The starting design is a nanobody that rests all three of its CDR loops against a largely helical face of an arsenate reductase from Actinomycetes. Every structure and outcome here reflects how a structure prediction model sees the interface, and none is a lab measurement.

Target sequence: MDIDATFLPSSCTLPTAERPLRLAEFADLFARSASGPVRVSPTRLRLTLDDDPVVLATARDLAGRESACCSFFTFDFGDGGALTVDVPPAQATVLDGLERLAR

Starting nanobody: QGQLVESGGGLVQPGGSLRLSCADAGSTLGVLLMGWYRQAPGKERELVARITVGGVIRYADFVKGRFTISRDNAKSTLYLQMNSLKPEDTAMYYCAKVVMAGPYLVDEYWGQGTRVTVSA

CDR1 lies on the target's Leu23 and Leu101. CDR2 covers target residues Ala27 to Ser33 and the chain's end at Arg103, while CDR3 reaches toward the target's Cys70 and Val94. Substitutions are always in the nanobody, and the residues they touch belong to the target.

The first design changes leucine 32 to valine and tyrosine 104 to aspartate. The leucine touches Leu23 and Leu101, while the tyrosine hydrogen-bonds to Glu66 and lies against Cys70, Phe73 and Val94. It ranks worse than the start. Valine keeps both contacts, but aspartate gives up the ring's packing and probably repels Glu66.

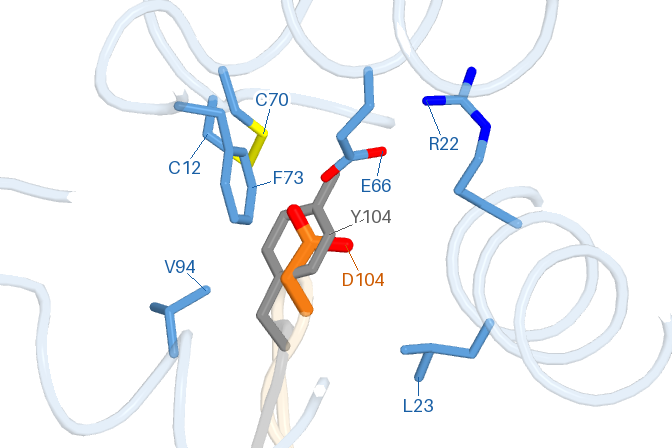
Tyrosine 104 (gray) to aspartate (orange), with target residues including Glu66, Cys70 and Val94 in blue. Throughout, dashed lines are the polar contacts of just the one model drawn; a bond that most other predictions lack is treated as absent in the text.

Again from the start come glycine 54 to serine and glutamate 108 to aspartate. The glycine grazes Asp28, and the glutamate touches Arg100 and forms a salt bridge with Arg103. This design scores above the start, and both substitutions stay. Serine hydrogen-bonds to Asp28 and aspartate pairs with both arginines, either of which could explain the gain.

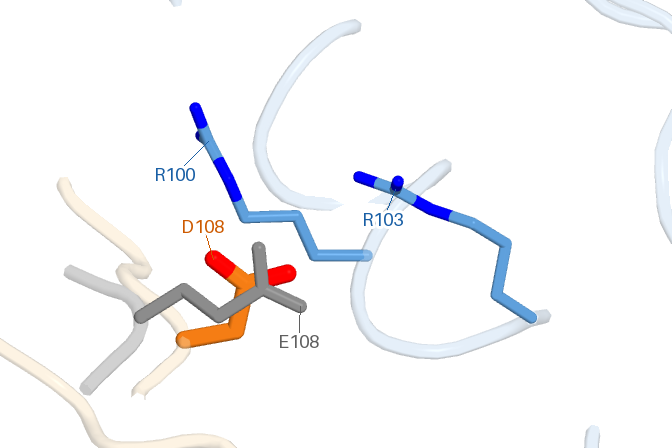
Glutamate 108 to aspartate, beside target Arg100 and Arg103.

Next are arginine 50 to tyrosine, serine 54 to arginine and leucine 105 to phenylalanine. Arg50 bonds to the backbone of Ala102 and Arg103, Ser54 bonds to Asp28, and Leu105 brushes Thr93. The modelled interaction gets stronger, and all three carry forward. Tyr50 lies against Ala31 and Arg103 and bonds to Leu101's backbone, Arg54 forms a salt bridge with Asp28, and Phe105 reaches Ile3, Thr93 and Val94. Charge pairing and added packing may both contribute.

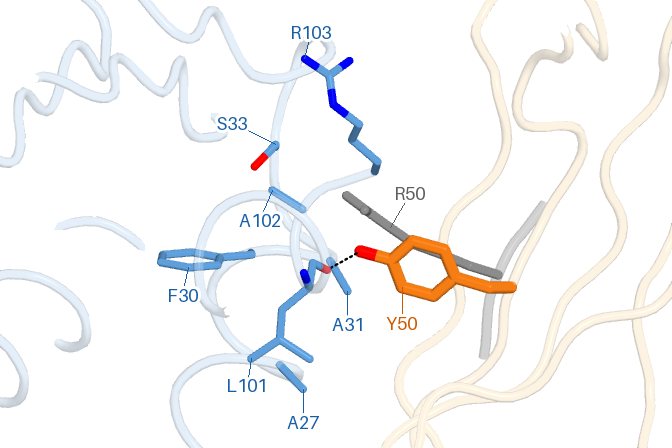
Arginine 50 to tyrosine, near target Ala31, Leu101 and Arg103.

Tyrosine 50 to tryptophan, at that same site, comes with tyrosine 104 to phenylalanine, where the old ring bonds to Glu66. The pair scores below the best design so far. Both new rings find packing partners, but the hydrogen bonds to Leu101 and Glu66 disappear. The bulkier tryptophan may also disturb its neighbours, since the binder's Leu33 and Tyr37 lose contacts.

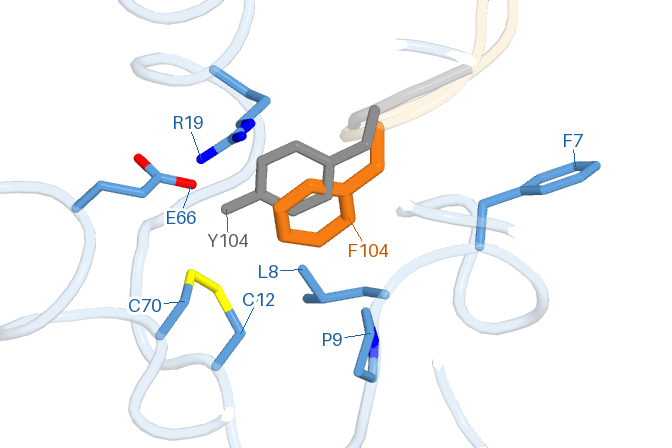
Tyrosine 104 to phenylalanine, near target Cys12, Glu66 and Cys70.

Another design takes arginine 58 to tyrosine and proline 103 to aspartate. The arginine touches Ala31 and bonds to the backbone of Ser35 and Ala102, and the proline rests on Arg19. It ranks far worse. The nanobody can no longer be placed reliably, so contacts cannot explain why.

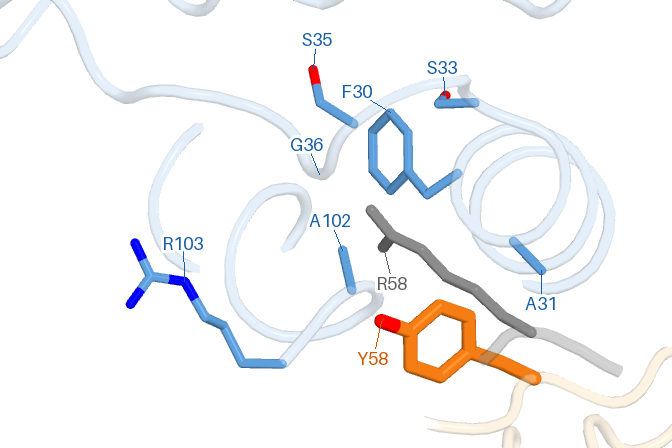
Arginine 58 to tyrosine, with target Ala31, Ser35 and Ala102.

Arginine 58 to serine replaces the same backbone-bonding side chain, alongside glycine 102 to serine at the edge of Leu23. This is predicted to diminish binding sharply, and no dependable pose emerges. Losing arginine's reach or glycine's flexibility could be responsible.

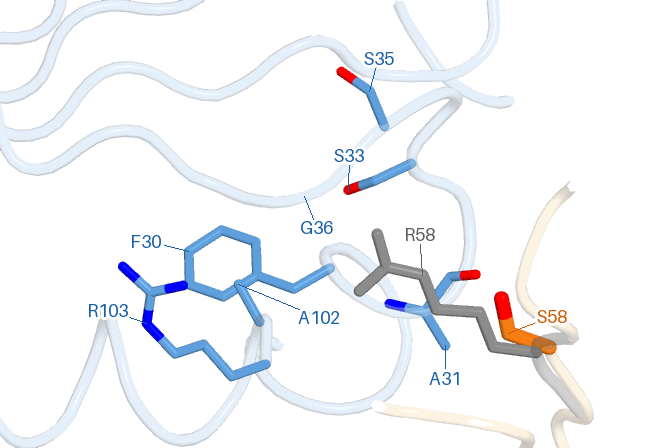
Arginine 58 to serine, overlaid on the earlier pose near target Ala31 and Ser35.

Leucine 33 to lysine and methionine 100 to tryptophan replace side chains that touch Leu101 and the Pro20–Leu23 patch, respectively. The design ranks better and becomes the best design so far. Lysine still touches Leu101 and adds hydrogen bonds to the backbone of Arg100, Leu101 and Arg103, plausibly capping the free carbonyls at the helix's end. Tryptophan's broad ring extends the methionine's coverage to Thr16 and Arg19.

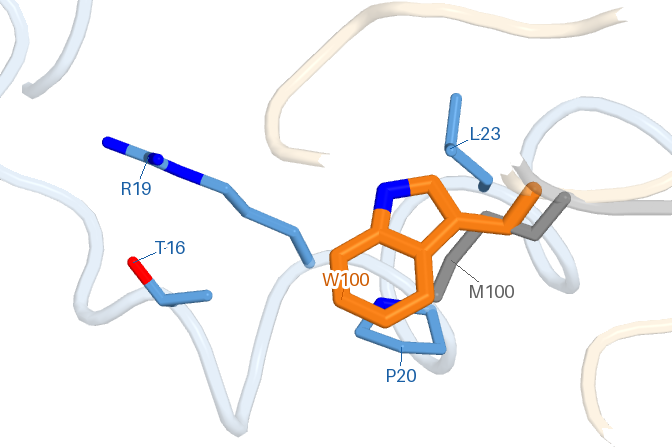
Methionine 100 to tryptophan, against target Thr16, Arg19, Pro20 and Leu23.

On that base come leucine 32 to valine and tyrosine 104 to phenylalanine. The leucine touches Leu23 and Leu101, and the tyrosine now sits among Leu8, Cys12, Cys70 and Val94. The modelled interaction gets weaker. All those contacts survive, and phenylalanine adds Arg19 and Phe72, so the cause is unclear.

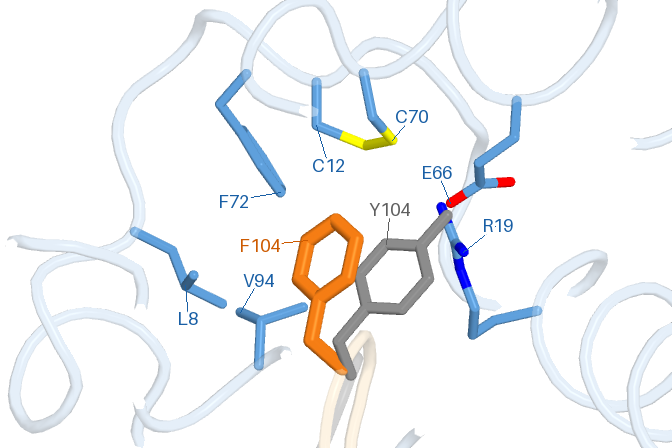
Tyrosine 104 to phenylalanine, among target Leu8, Cys12, Phe72 and Val94.

Lysine 33 to leucine is paired with aspartate 108 to tyrosine. The lysine bonds to the target's terminal backbone, and the aspartate pairs with Arg100. The result scores far below the best design so far and has no trustworthy placement. Leucine cannot make those hydrogen bonds, nor tyrosine that salt bridge, which may explain the drop.

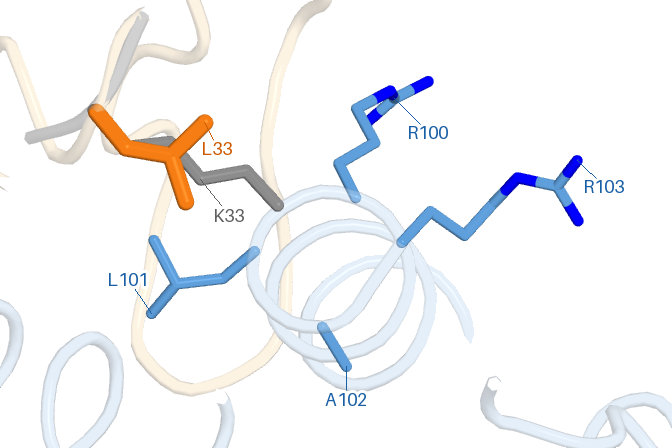
Lysine 33 to leucine, overlaid on the earlier pose beside target residues Arg100 to Arg103.

The next design combines arginine 54 to methionine, tyrosine 104 to isoleucine and valine 106 to tryptophan. Arg54 pairs with Asp28, Tyr104 occupies the Cys70 patch, and Val106 touches Leu23 and Gly97 while its backbone bonds to Arg100. It ranks far worse. The salt bridge goes, isoleucine finds no lasting partner, and tryptophan keeps only Gly97, so several losses probably add up.

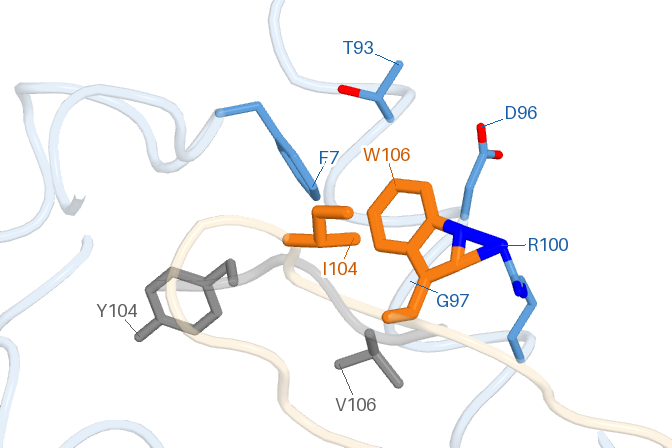
Tyrosine 104 to isoleucine and valine 106 to tryptophan, with the old binder overlaid on the new pose near target Thr93, Gly97 and Arg100.

Isoleucine 57 to valine changes a residue with no regular target partner, while tyrosine 104 to histidine changes the ring on the Cys70 patch. The ranking is essentially unchanged, and neither is kept. Valine also stays clear of the target, and histidine touches Leu8, Cys12, Phe72 and Val94, apparently an adequate stand-in.

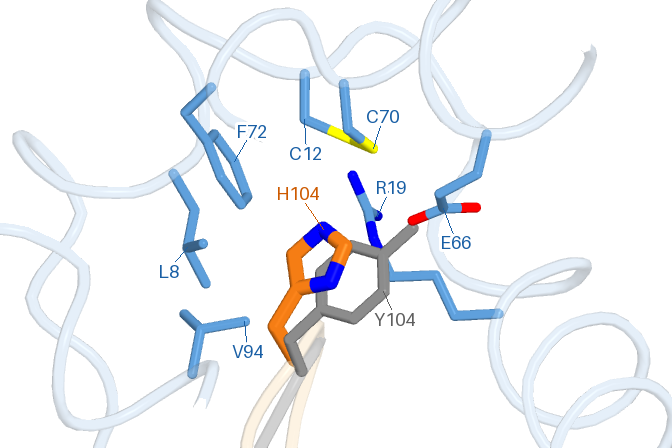
Tyrosine 104 to histidine, among target Leu8, Cys12, Phe72 and Val94.

Tyrosine 50 to valine, arginine 58 to leucine and tryptophan 100 to leucine come together. Tyr50 and Arg58 bond to the backbone of Ala31 and Ser35, respectively, and Trp100 spans Thr16 to Leu23. The modelled interaction gets much weaker. Val50 loses steady contact, Leu58 keeps only Ala31, and Leu100 only Pro20 and Leu23. These smaller side chains seem to sacrifice both coverage and hydrogen bonding.

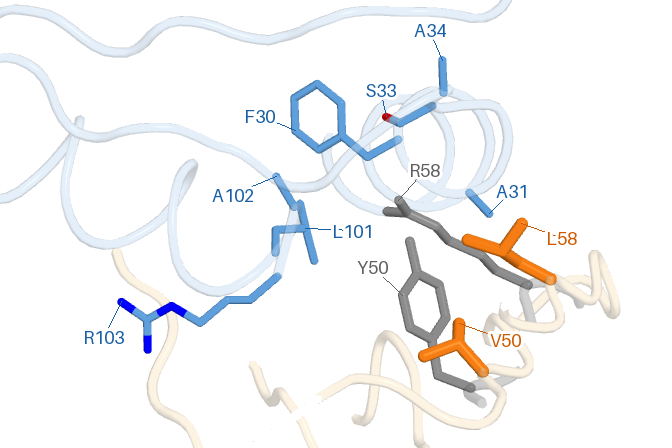
Arginine 58 to leucine and tyrosine 50 to valine, near target Ala31, Ser33 and Arg103.

Arginine 58 to histidine and tyrosine 104 to methionine revisit the contacts with Ala31 to Ser35 and with the Cys70 patch. The design scores about level with the best design so far, which stays. Histidine bonds to Ala31's backbone, perhaps offsetting the lost Ser35 bond, and methionine settles against Cys12, Arg19, Phe72 and Val94.

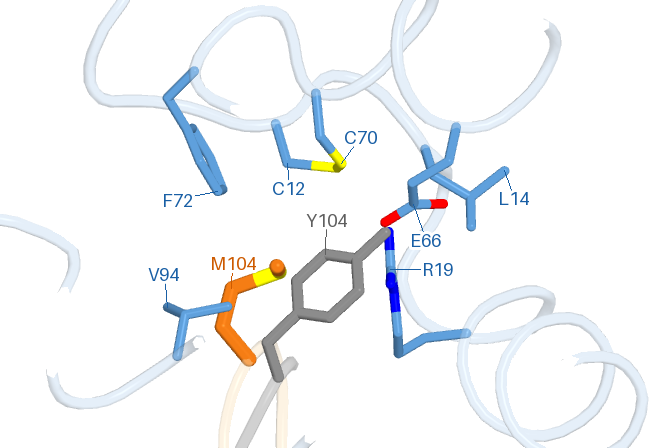
Tyrosine 104 to methionine, among target Cys12, Arg19, Phe72 and Val94.

Then come lysine 33 to tryptophan, arginine 58 to glutamate and proline 103 to isoleucine. The old residues meet the terminal backbone, the stretch from Ala31 to Ser35, and Leu8, respectively. Predicted binding falls steeply, leaving the pose uncertain. Removing two positively charged hydrogen-bond donors is a plausible cause.

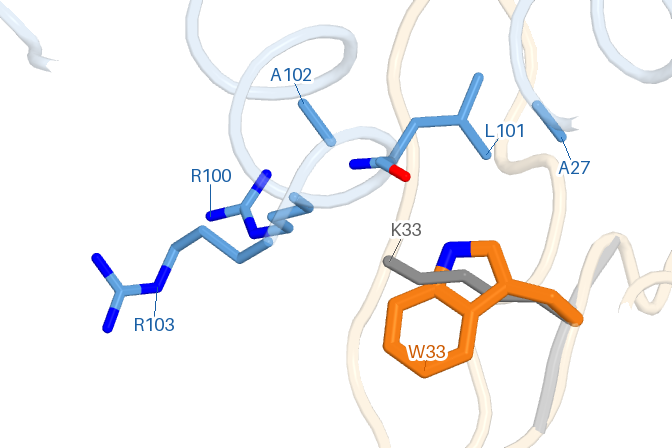
Lysine 33 to tryptophan, overlaid on the earlier pose near target Ala27 and Leu101.

Lysine 33 to leucine and tyrosine 50 to arginine restore two starting residues, replacing the backbone partners of the target's chain end and Ala31. This ranks worse. Arginine bonds to the backbone of Leu101 and Ala102, but that apparently cannot make up for the lost lysine and tyrosine contacts, as leucine only leans on Leu101.

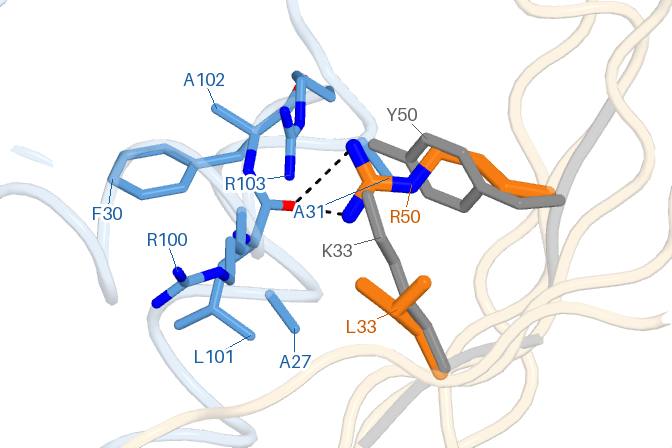
Tyrosine 50 to arginine and lysine 33 to leucine, near target Ala31, Leu101 and Ala102.

Arginine 58 to glutamate and tyrosine 104 to arginine replace the partners of Ser35 and the Cys70 patch. The design scores far below the best design so far. Glutamate retains only Ala31, and arginine merely skims the surface around Cys12. An acid is probably ill suited to backbone carbonyls, as is a charge to this mostly nonpolar patch.

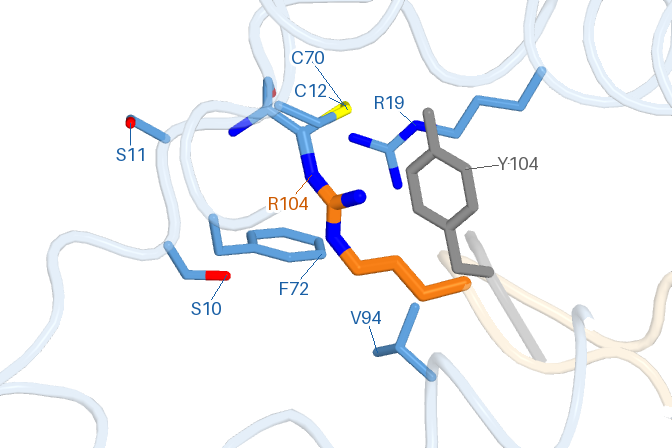
Tyrosine 104 to arginine, near target Ser10, Ser11, Cys12 and Phe72.

Lysine 33 to methionine is combined with threonine 52 to leucine. The lysine holds the terminal backbone, while the threonine touches Ala27 and bonds to Asp28. The modelled interaction weakens greatly. Methionine still touches Leu101 and leucine meets Ala27 and Asp28, but the hydrogen bonds are gone, suggesting that packing alone is insufficient here.

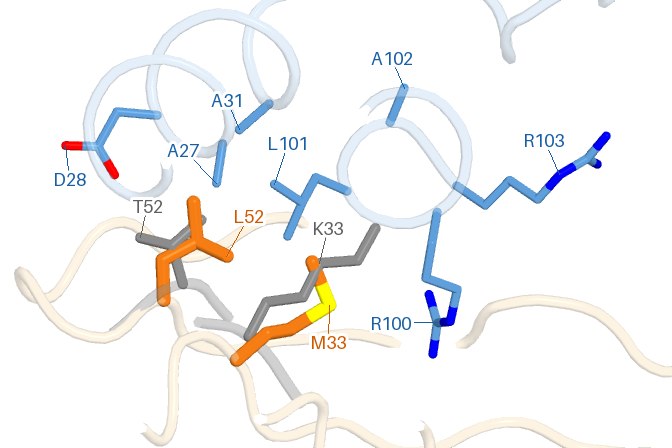
Lysine 33 to methionine and threonine 52 to leucine, near target Ala27, Asp28 and Leu101.

Leucine 32 to tyrosine accompanies arginine 54 to glycine. The leucine touches Leu23 and Leu101, and the arginine lies along Ala24 and Glu25 while pairing with Asp28. The design ranks worse. Tyrosine adds contact with Pro20 and Ala24, including a bond to Pro20's backbone, but glycine offers Asp28 only a backbone hydrogen bond. The lost salt bridge may outweigh any gain.

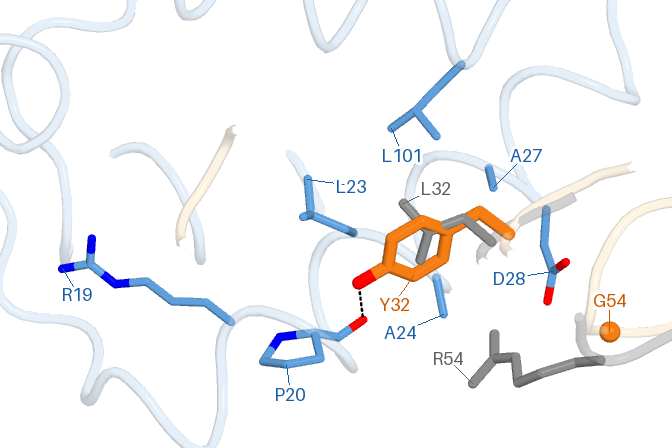
Leucine 32 to tyrosine and arginine 54 to glycine, near target Pro20, Leu23 and Asp28.

The best design overall is the one that adds Lys33 and Trp100 to the earlier Tyr50, Arg54, Phe105 and Asp108. It ranks far better than the start, and its interface is predicted with confidence.

Final nanobody: QGQLVESGGGLVQPGGSLRLSCADAGSTLGVLKMGWYRQAPGKERELVAYITVRGVIRYADFVKGRFTISRDNAKSTLYLQMNSLKPEDTAMYYCAKVVWAGPYFVDDYWGQGTRVTVSA

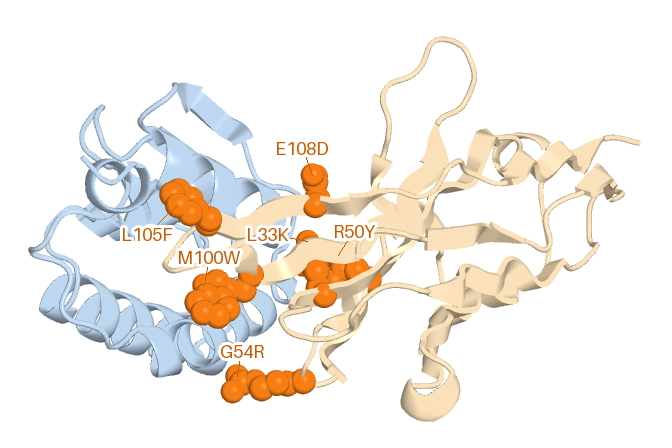
The final complex, with the target pale blue, the binder pale orange and the side chains that differ from the start as orange spheres.

Because substitutions always come in groups, individual roles remain inferences. The predictions favor a binder that hydrogen-bonds to the target's exposed backbone, with Lys33 at the chain's end, Tyr50 at Ala31, and arginine or perhaps histidine at position 58. They also favor polar and charged partners: binder Thr52 and Arg54 for target Asp28, and binder Asp108 for target Arg100.

Around these, they favor broad packing, with binder Leu32 and Val106 on target Leu23, Trp100 along the target's Thr16 to Leu23, and Phe105 on target Phe7. Binder position 104 accepts tyrosine and apparently histidine or methionine, whereas designs with a charge, isoleucine or phenylalanine there rank worse. The other features to avoid, by these predictions, are a nonpolar residue at binder position 33, an acid at 58, and trading away the salt bridges at 54 and 108.